A tryptophan sits on one strand of Proteasome assembly chaperone 4 from Hymenoptera, in a site lined with aromatic rings, leucines and methionines. Our starting point against it is an 84-residue minibinder.

Target: MTTDKEEVTKHQLLPCSFKFYDFNFEAGQVRFSCHIIKMEASLYLWAGDFPTGSMNDLTFALLSQYETLPISTRLMGSLADTTSTNFAKRLAKKIGKPVYVSFNIGTDNLSLPAVEKRIFQEFKEHPEILSFD

Starting binder: MEVDKIKISKKQYEEVKKYILKKLKESGKDIIEINLPNGVTMYLSAELGEDDDDSFTIKFENKDTLTALIFTEDEIIIKSYKKN

Structure prediction before any mutation:
């Protein structure tokens, strides 16, 4: 049980009932971090290369009962940027819960399929992250 | 202001309703704030009607934009506001 300062202050407003997962990954020569906030019936995922900490790309996705494919909508950021959209749709389909995805990874150094593959490999190794029981 | 709507099932609405009401009850507050990476704040709240006209809101805010997802029995209403 750790009490390091870098984690303590984020919980002073409420009793913590969210689960937080933080990872550092490499994919295709790119180092990136992934921050997940698991809420009881939804999941927030932020992924970014560390030096660029301010980006406002945020996509919401869920499985629609009227379609066999996930629906997504941009909550923040440019409509021309599809990086969060594709990942958010895939994640929503996999877990059957609403997802909020924010990708903040530089496009000129990044193979997006490799980053996505690495994140989903982490989910295979830690299936409890995607379990909503 | 931009508005969009997504049809949802009653089951999807009930899951969000139960979740937000549980969190508000546990906190004893009318609104829950969660700081997210990259300067975004998430808010959870409920607007309880007289009988059964409840709605449940998840908002995301940064310095330029506020976007609200308002959950009703049969749809999510998405409202986006530019601050400039």
């Amino acid at each position: 049980m750790t009490t390091d300062k870098e984690e303590v202050t984020k919980h002073q407003l409420l009793p913590c009932s969210f689960k937080f997962y933080d990872f550092n990954f490499e994919a295709g020569q790119v180092r990136f971090s992934c921050h997940i906030i698991k809420m009881e019936a939804s999941l927030y995922l932020w992924a970014g290369d560390f030096p660029t900490g301010s980006m406002n790309d945020l996509t919401f996705a869920l499985l629609s009962q009227y379609e066999t494919l996930p629906i997504s909508t941009r909550l923040m950021g440019s409509l021309a940027d599809t990086t969060s959209t594709n990942f958010a749709k895939r994640l929503a389909k996999k877990i059957g819960k609403p997802v909020y995805v924010s990708f903040n990874i530089g496009t000129d150094n990044l193979s997006l399929p490799a980053v996505e593959k690495r994140i989903f490999q982490e989910f295979k190794e830690h299936p409890e992250i995607l379990s909503f029981d | 202001m931009e508005v969009d709507k997504i049809k949802i099932s009653k089951k999807q609405y009930e899951e969000v309703k139960k979740y937000i009401l549980k969190k508000l009850k546990e906190s004893g507050k009318d609104i829950i704030e969660i700081n997210l990476p990259n300067g975004v704040t998430m808010y959870l709240s409920a607007e309880l009607g007289e009988d059964d006209d409840d709605s449940f809101t998840i908002k995301f805010e940064n310095k330029d934009t506020l976007t609200a997802l308002i959950f009703t029995e049969d749809e999510i209403i998405i409202k986006s506001y530019k601050k400039n």

None of these binders has been made or tested, and all structures and binding effects are computed. Residues written like W46, that tryptophan, belong to the target, while numbered positions belong to the binder. Each mutant is built on and compared with the current lead, initially the starting binder.

What happens with I to E at position 6, K to F at position 29 and V to E at position 40?

Prediction: The modelled interaction gets weaker, and the mutant has no reliable placement. The isoleucine, on the first strand, rests against F60, L62, I71 and T73, while the other two residues contribute little contact. A charge probably suits that greasy patch poorly, though any of the edits could be responsible.

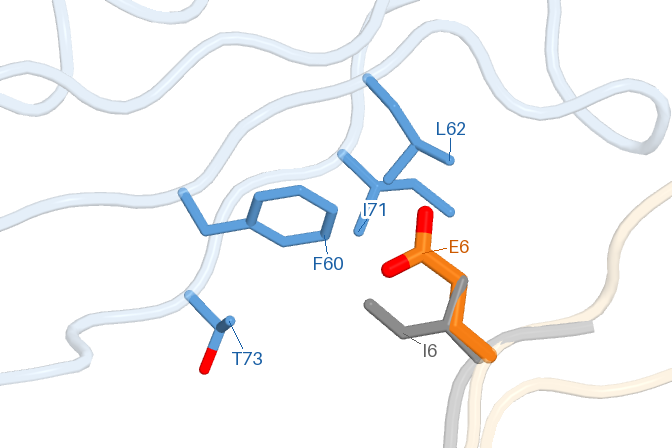
I to E at position 6, overlaid on the earlier pose near F60, L62, I71 and T73, with the old side chain gray, the new one orange and target residues blue. Dashes in these pictures mark polar contacts in a single prediction; some don't hold up in repeat predictions, and the text doesn't count them.

How about Y to R at position 19, N to D at position 38 and T to I at position 67?

Prediction: Together they are expected to impair binding, leaving the pose uncertain. In the lead, the helical tyrosine meets F18, M39 and E40, the loop asparagine meets W46, G53 and M55, and the strand threonine hydrogen-bonds to the L75 backbone. Isoleucine's side chain cannot form that bond, and the other edits put charges beside nonpolar groups.

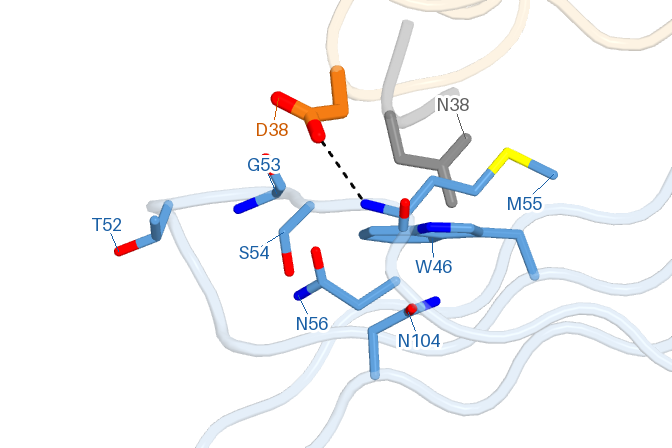
N to D at position 38, near W46, G53 and M55.

What does N to Q at position 62 do?

Prediction: Predicted affinity is lower. The asparagine lies against M76 from the fourth strand. Glutamine keeps the amide but reaches one carbon farther, which may spoil the fit, although no dependable pose emerges to show how.

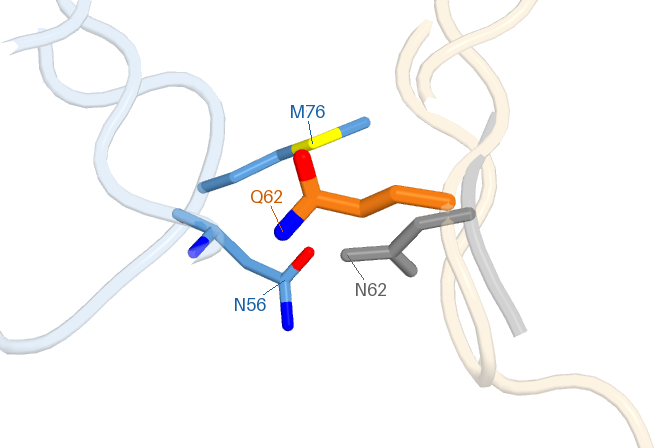
N to Q at position 62, overlaid on the earlier pose near N56 and M76.

What about I to V at position 6, E to I at position 26 and K to R at position 29?

Prediction: The calculation disfavors this mutant and cannot place it with confidence. Valine offers less surface to the patch around F60, and isoleucine removes a helical charge that grazes S17. Position 29 has no steady contact to lose. The individual effects cannot be separated.

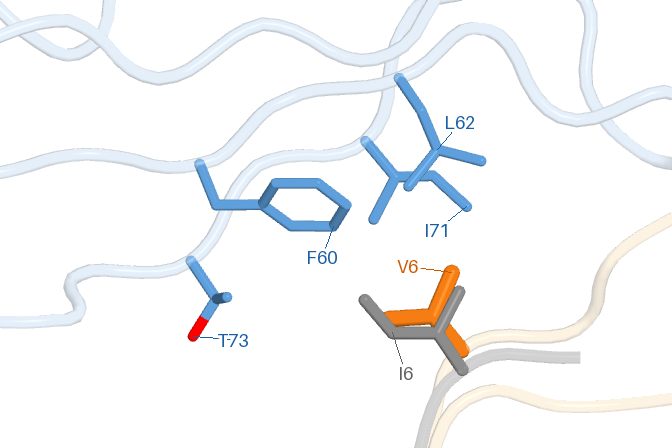
I to V at position 6, near F60, L62, I71 and T73.

What follows from I to H at position 32, I to N at position 58 and F to I at position 60?

Prediction: Modelled binding weakens, and the docking is unresolved. In the lead, these strand positions respectively meet L14, skim Y100, and nestle among L58, L75 and Y100. Making two of them polar and shrinking the third plausibly erodes a hydrophobic face.

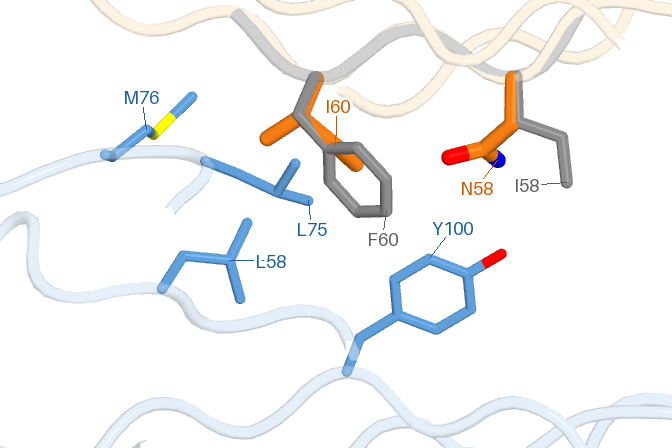
F to I at position 60 and I to N at position 58, overlaid on the earlier pose near L58, L75 and Y100.

How does I to T at position 8 fare?

Prediction: It is predicted to impair binding, with no trustworthy pose. This loop isoleucine only brushes L62 and Y66, so its contacts do little to explain the loss.

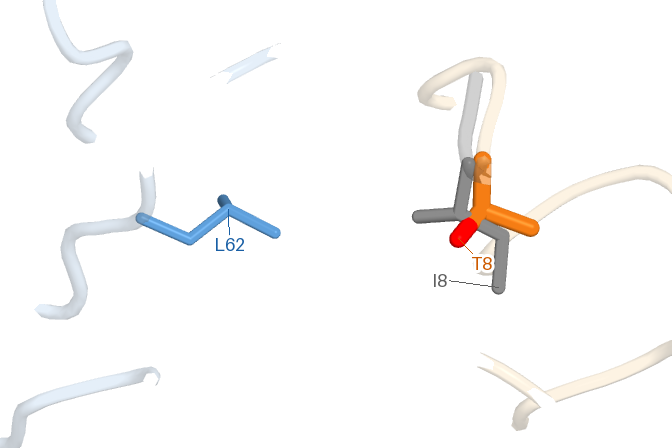
I to T at position 8, overlaid on the earlier pose near L62.

What comes of S to T at position 9, Y to F at position 19 and N to G at position 38?

Prediction: Predicted affinity is much higher, and this mutant becomes the current lead. Threonine rests against Q65, where serine made a hydrogen bond. Phenylalanine keeps the contacts with F18, M39 and E40 without tyrosine's hydroxyl. Glycine gives up the packing against W46 and G53 and only skims P51 and M55. Shedding polar groups or freeing the loop may help, but the credit belongs to the set.

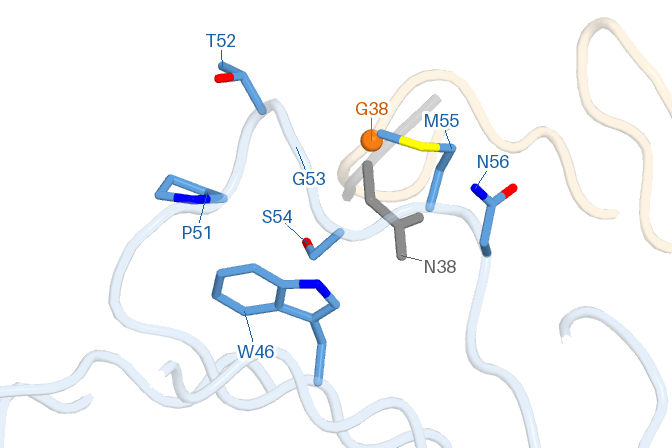
N to G at position 38, near W46, P51, G53 and M55.

What does I to L at position 34 change?

Prediction: Modelled binding is essentially unchanged, so the lead stays. On the second strand, leucine keeps the contact with F18 and adds I37, while the binder's phenylalanine at position 60 picks up Y44. Either aliphatic shape seems to serve.

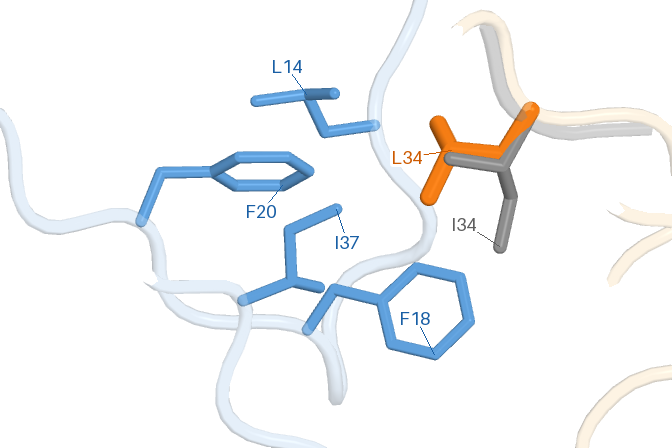
I to L at position 34, near F18 and I37.

What about F to H at position 19?

Prediction: The modelled interaction gets far weaker. Histidine still meets F18, M39 and E40, so the neighbors are the same. Its smaller, more polar ring is probably harder to bury beside F18 and M39.

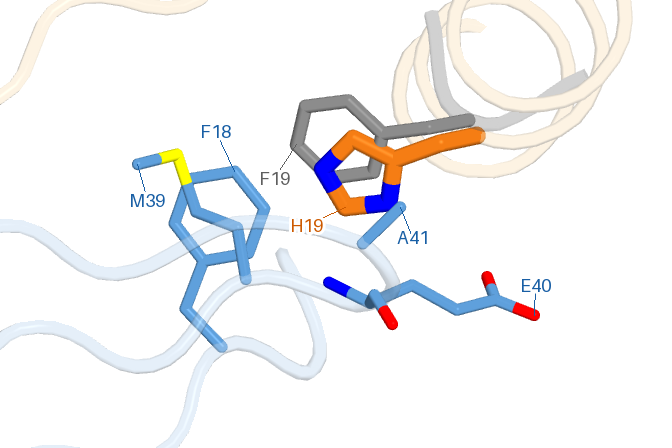
F to H at position 19, near F18, M39 and E40.

What happens with Q to F at position 12?

Prediction: This edit is strongly disfavored by the calculation, and the pose becomes uncertain. The glutamine reaches from the helix to hydrogen-bond with the L63 backbone. A phenyl ring cannot replace that bond and may also crowd the spot.

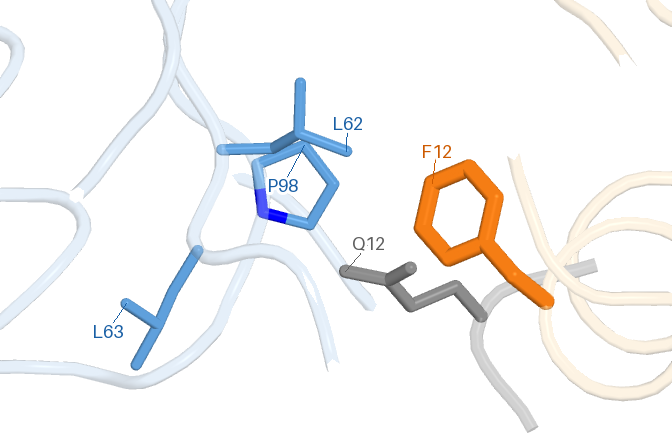
Q to F at position 12, near L62, L63 and P98.

And E to L at position 15?

Prediction: Predicted affinity is lower. The helical glutamate forms a salt bridge with K97, whereas leucine only grazes K97 and A41. The bond from position 12 to L63 also disappears, so the cost may reflect a wider disturbance of this polar edge.

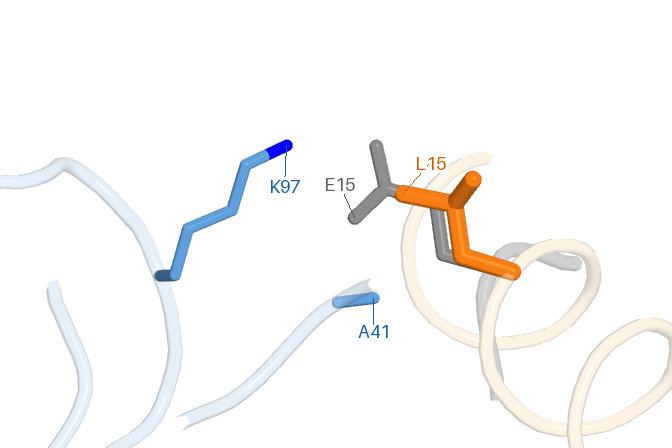
E to L at position 15, near A41 and K97.

How does N to G at position 62 turn out?

Prediction: It is predicted to impair binding severely. With the side chain gone, hardly any contact with M76 remains. Glycine's flexibility may also loosen the strand.

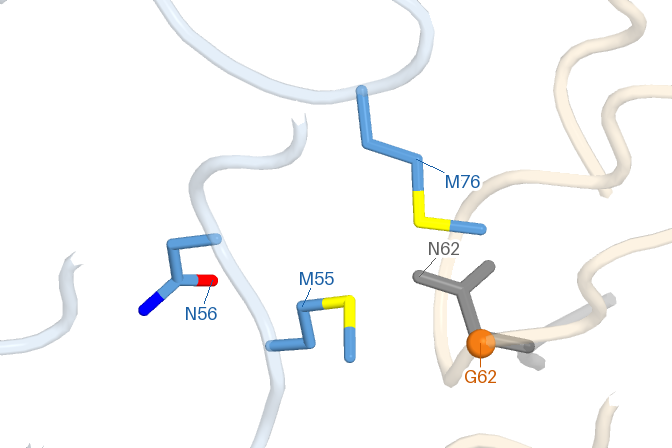
N to G at position 62, near M55, N56 and M76.

What about N to F at position 62?

Prediction: Modelled binding is much weaker. The ring reaches both M55 and M76, while elsewhere position 23 gains a salt bridge with E40 and position 37 meets I37. These added contacts do not explain the drop. With glutamine and glycine also disfavored, the spot seems to need asparagine's particular size and polarity.

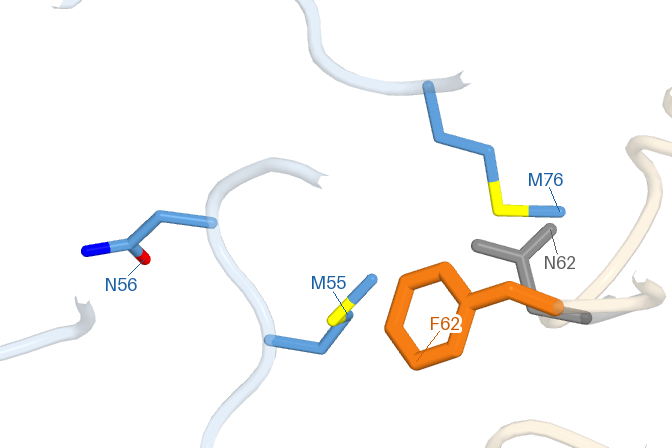
N to F at position 62, near M55, N56 and M76.

What does K to A at position 23 do?

Prediction: The edit is predicted to improve binding and is carried into the current lead. The helical lysine hydrogen-bonds to S17 and leans on F18. Alanine loses that bond but tucks against P15 and F18, and binder positions 7, 19 and 60 gain contacts with Q65, A41 and Y44, respectively. A small side chain may let the helix settle closer.

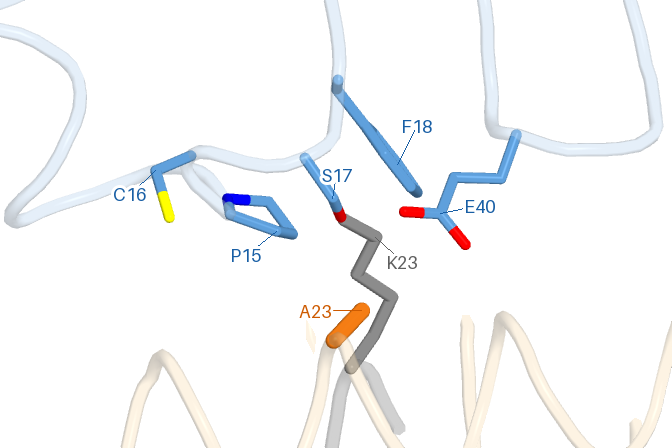
K to A at position 23, near P15, S17 and F18.

What results from L to Y at position 36, N to I at position 62 and L to V at position 69?

Prediction: Predicted affinity is far lower, with no reliable placement. In the lead, position 36 meets Y44 and position 69 meets F60, L75 and Y100. Tyrosine could crowd the first spot and valine underfill the second, but replacing the sensitive asparagine beside M76 might alone account for the loss.

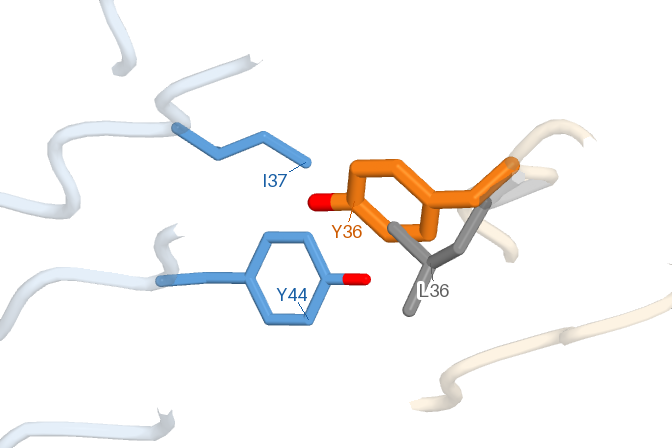
L to Y at position 36, overlaid on the earlier pose near I37 and Y44.

How about D to S at position 4, E to N at position 15 and G to S at position 38?

Prediction: The modelled interaction stays about level, and the lead is kept. Position 4 loses its hydrogen bond to T73, and position 15 loses the K97 salt bridge while still touching A41. Serine at position 38 gains a hydrogen bond to W46. These effects may cancel or each be small, but the salt bridge appears dispensable in this combination.

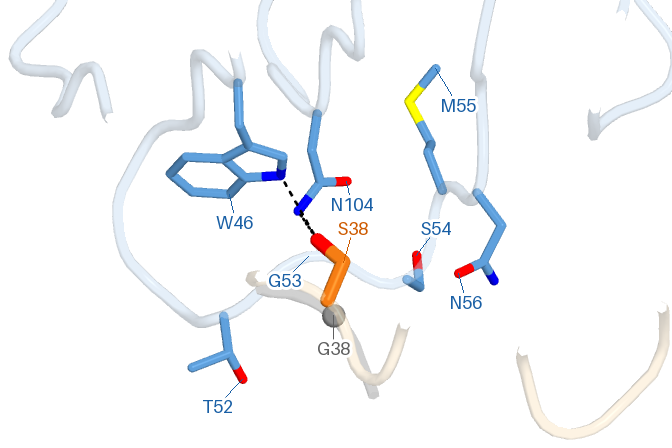
G to S at position 38, near W46, G53 and M55.

The best design overall carries S to T at position 9, Y to F at position 19, K to A at position 23 and N to G at position 38. Its predicted binding is far stronger than the starting binder's, and its interface is modelled with confidence.

Final binder: MEVDKIKITKKQYEEVKKFILKALKESGKDIIEINLPGGVTMYLSAELGEDDDDSFTIKFENKDTLTALIFTEDEIIIKSYKKN

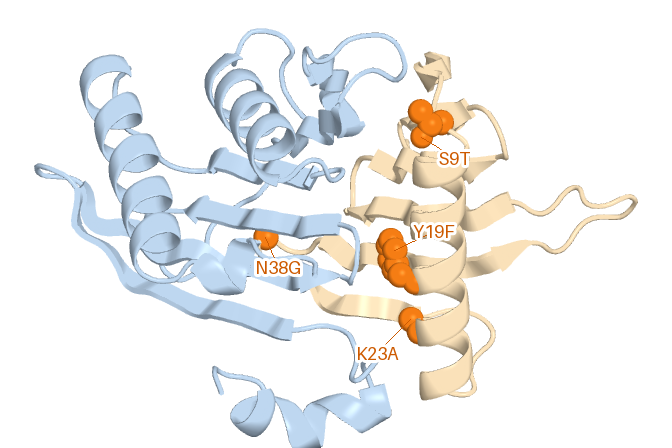
The final complex, with the target pale blue, the binder pale orange and side chains that differ from the start as orange spheres.

For this target, the predictions favor a hydrophobic face with a few well-placed polar groups. On the helix, they favor phenylalanine at position 19 against F18 and M39, a small alanine at position 23 beside P15, and glutamine at position 12 bonding to the L63 backbone. Position 15, near K97, seems to prefer a polar side chain.

On the strands, the calculation favors asparagine at position 62 against M76 and accepts isoleucine or leucine at position 34. Nonpolar residues at positions 6, 36, 60 and 69 cover F60, Y44, L75 and Y100, and threonine at position 67 bonds to the L75 backbone, though these were only edited in combination. The same caveat applies to glycine or serine at position 38, near W46.

The predictions argue against histidine at position 19, a bulky ring at position 12, leucine at position 15, threonine at position 8, and either enlarging or removing the side chain at position 62.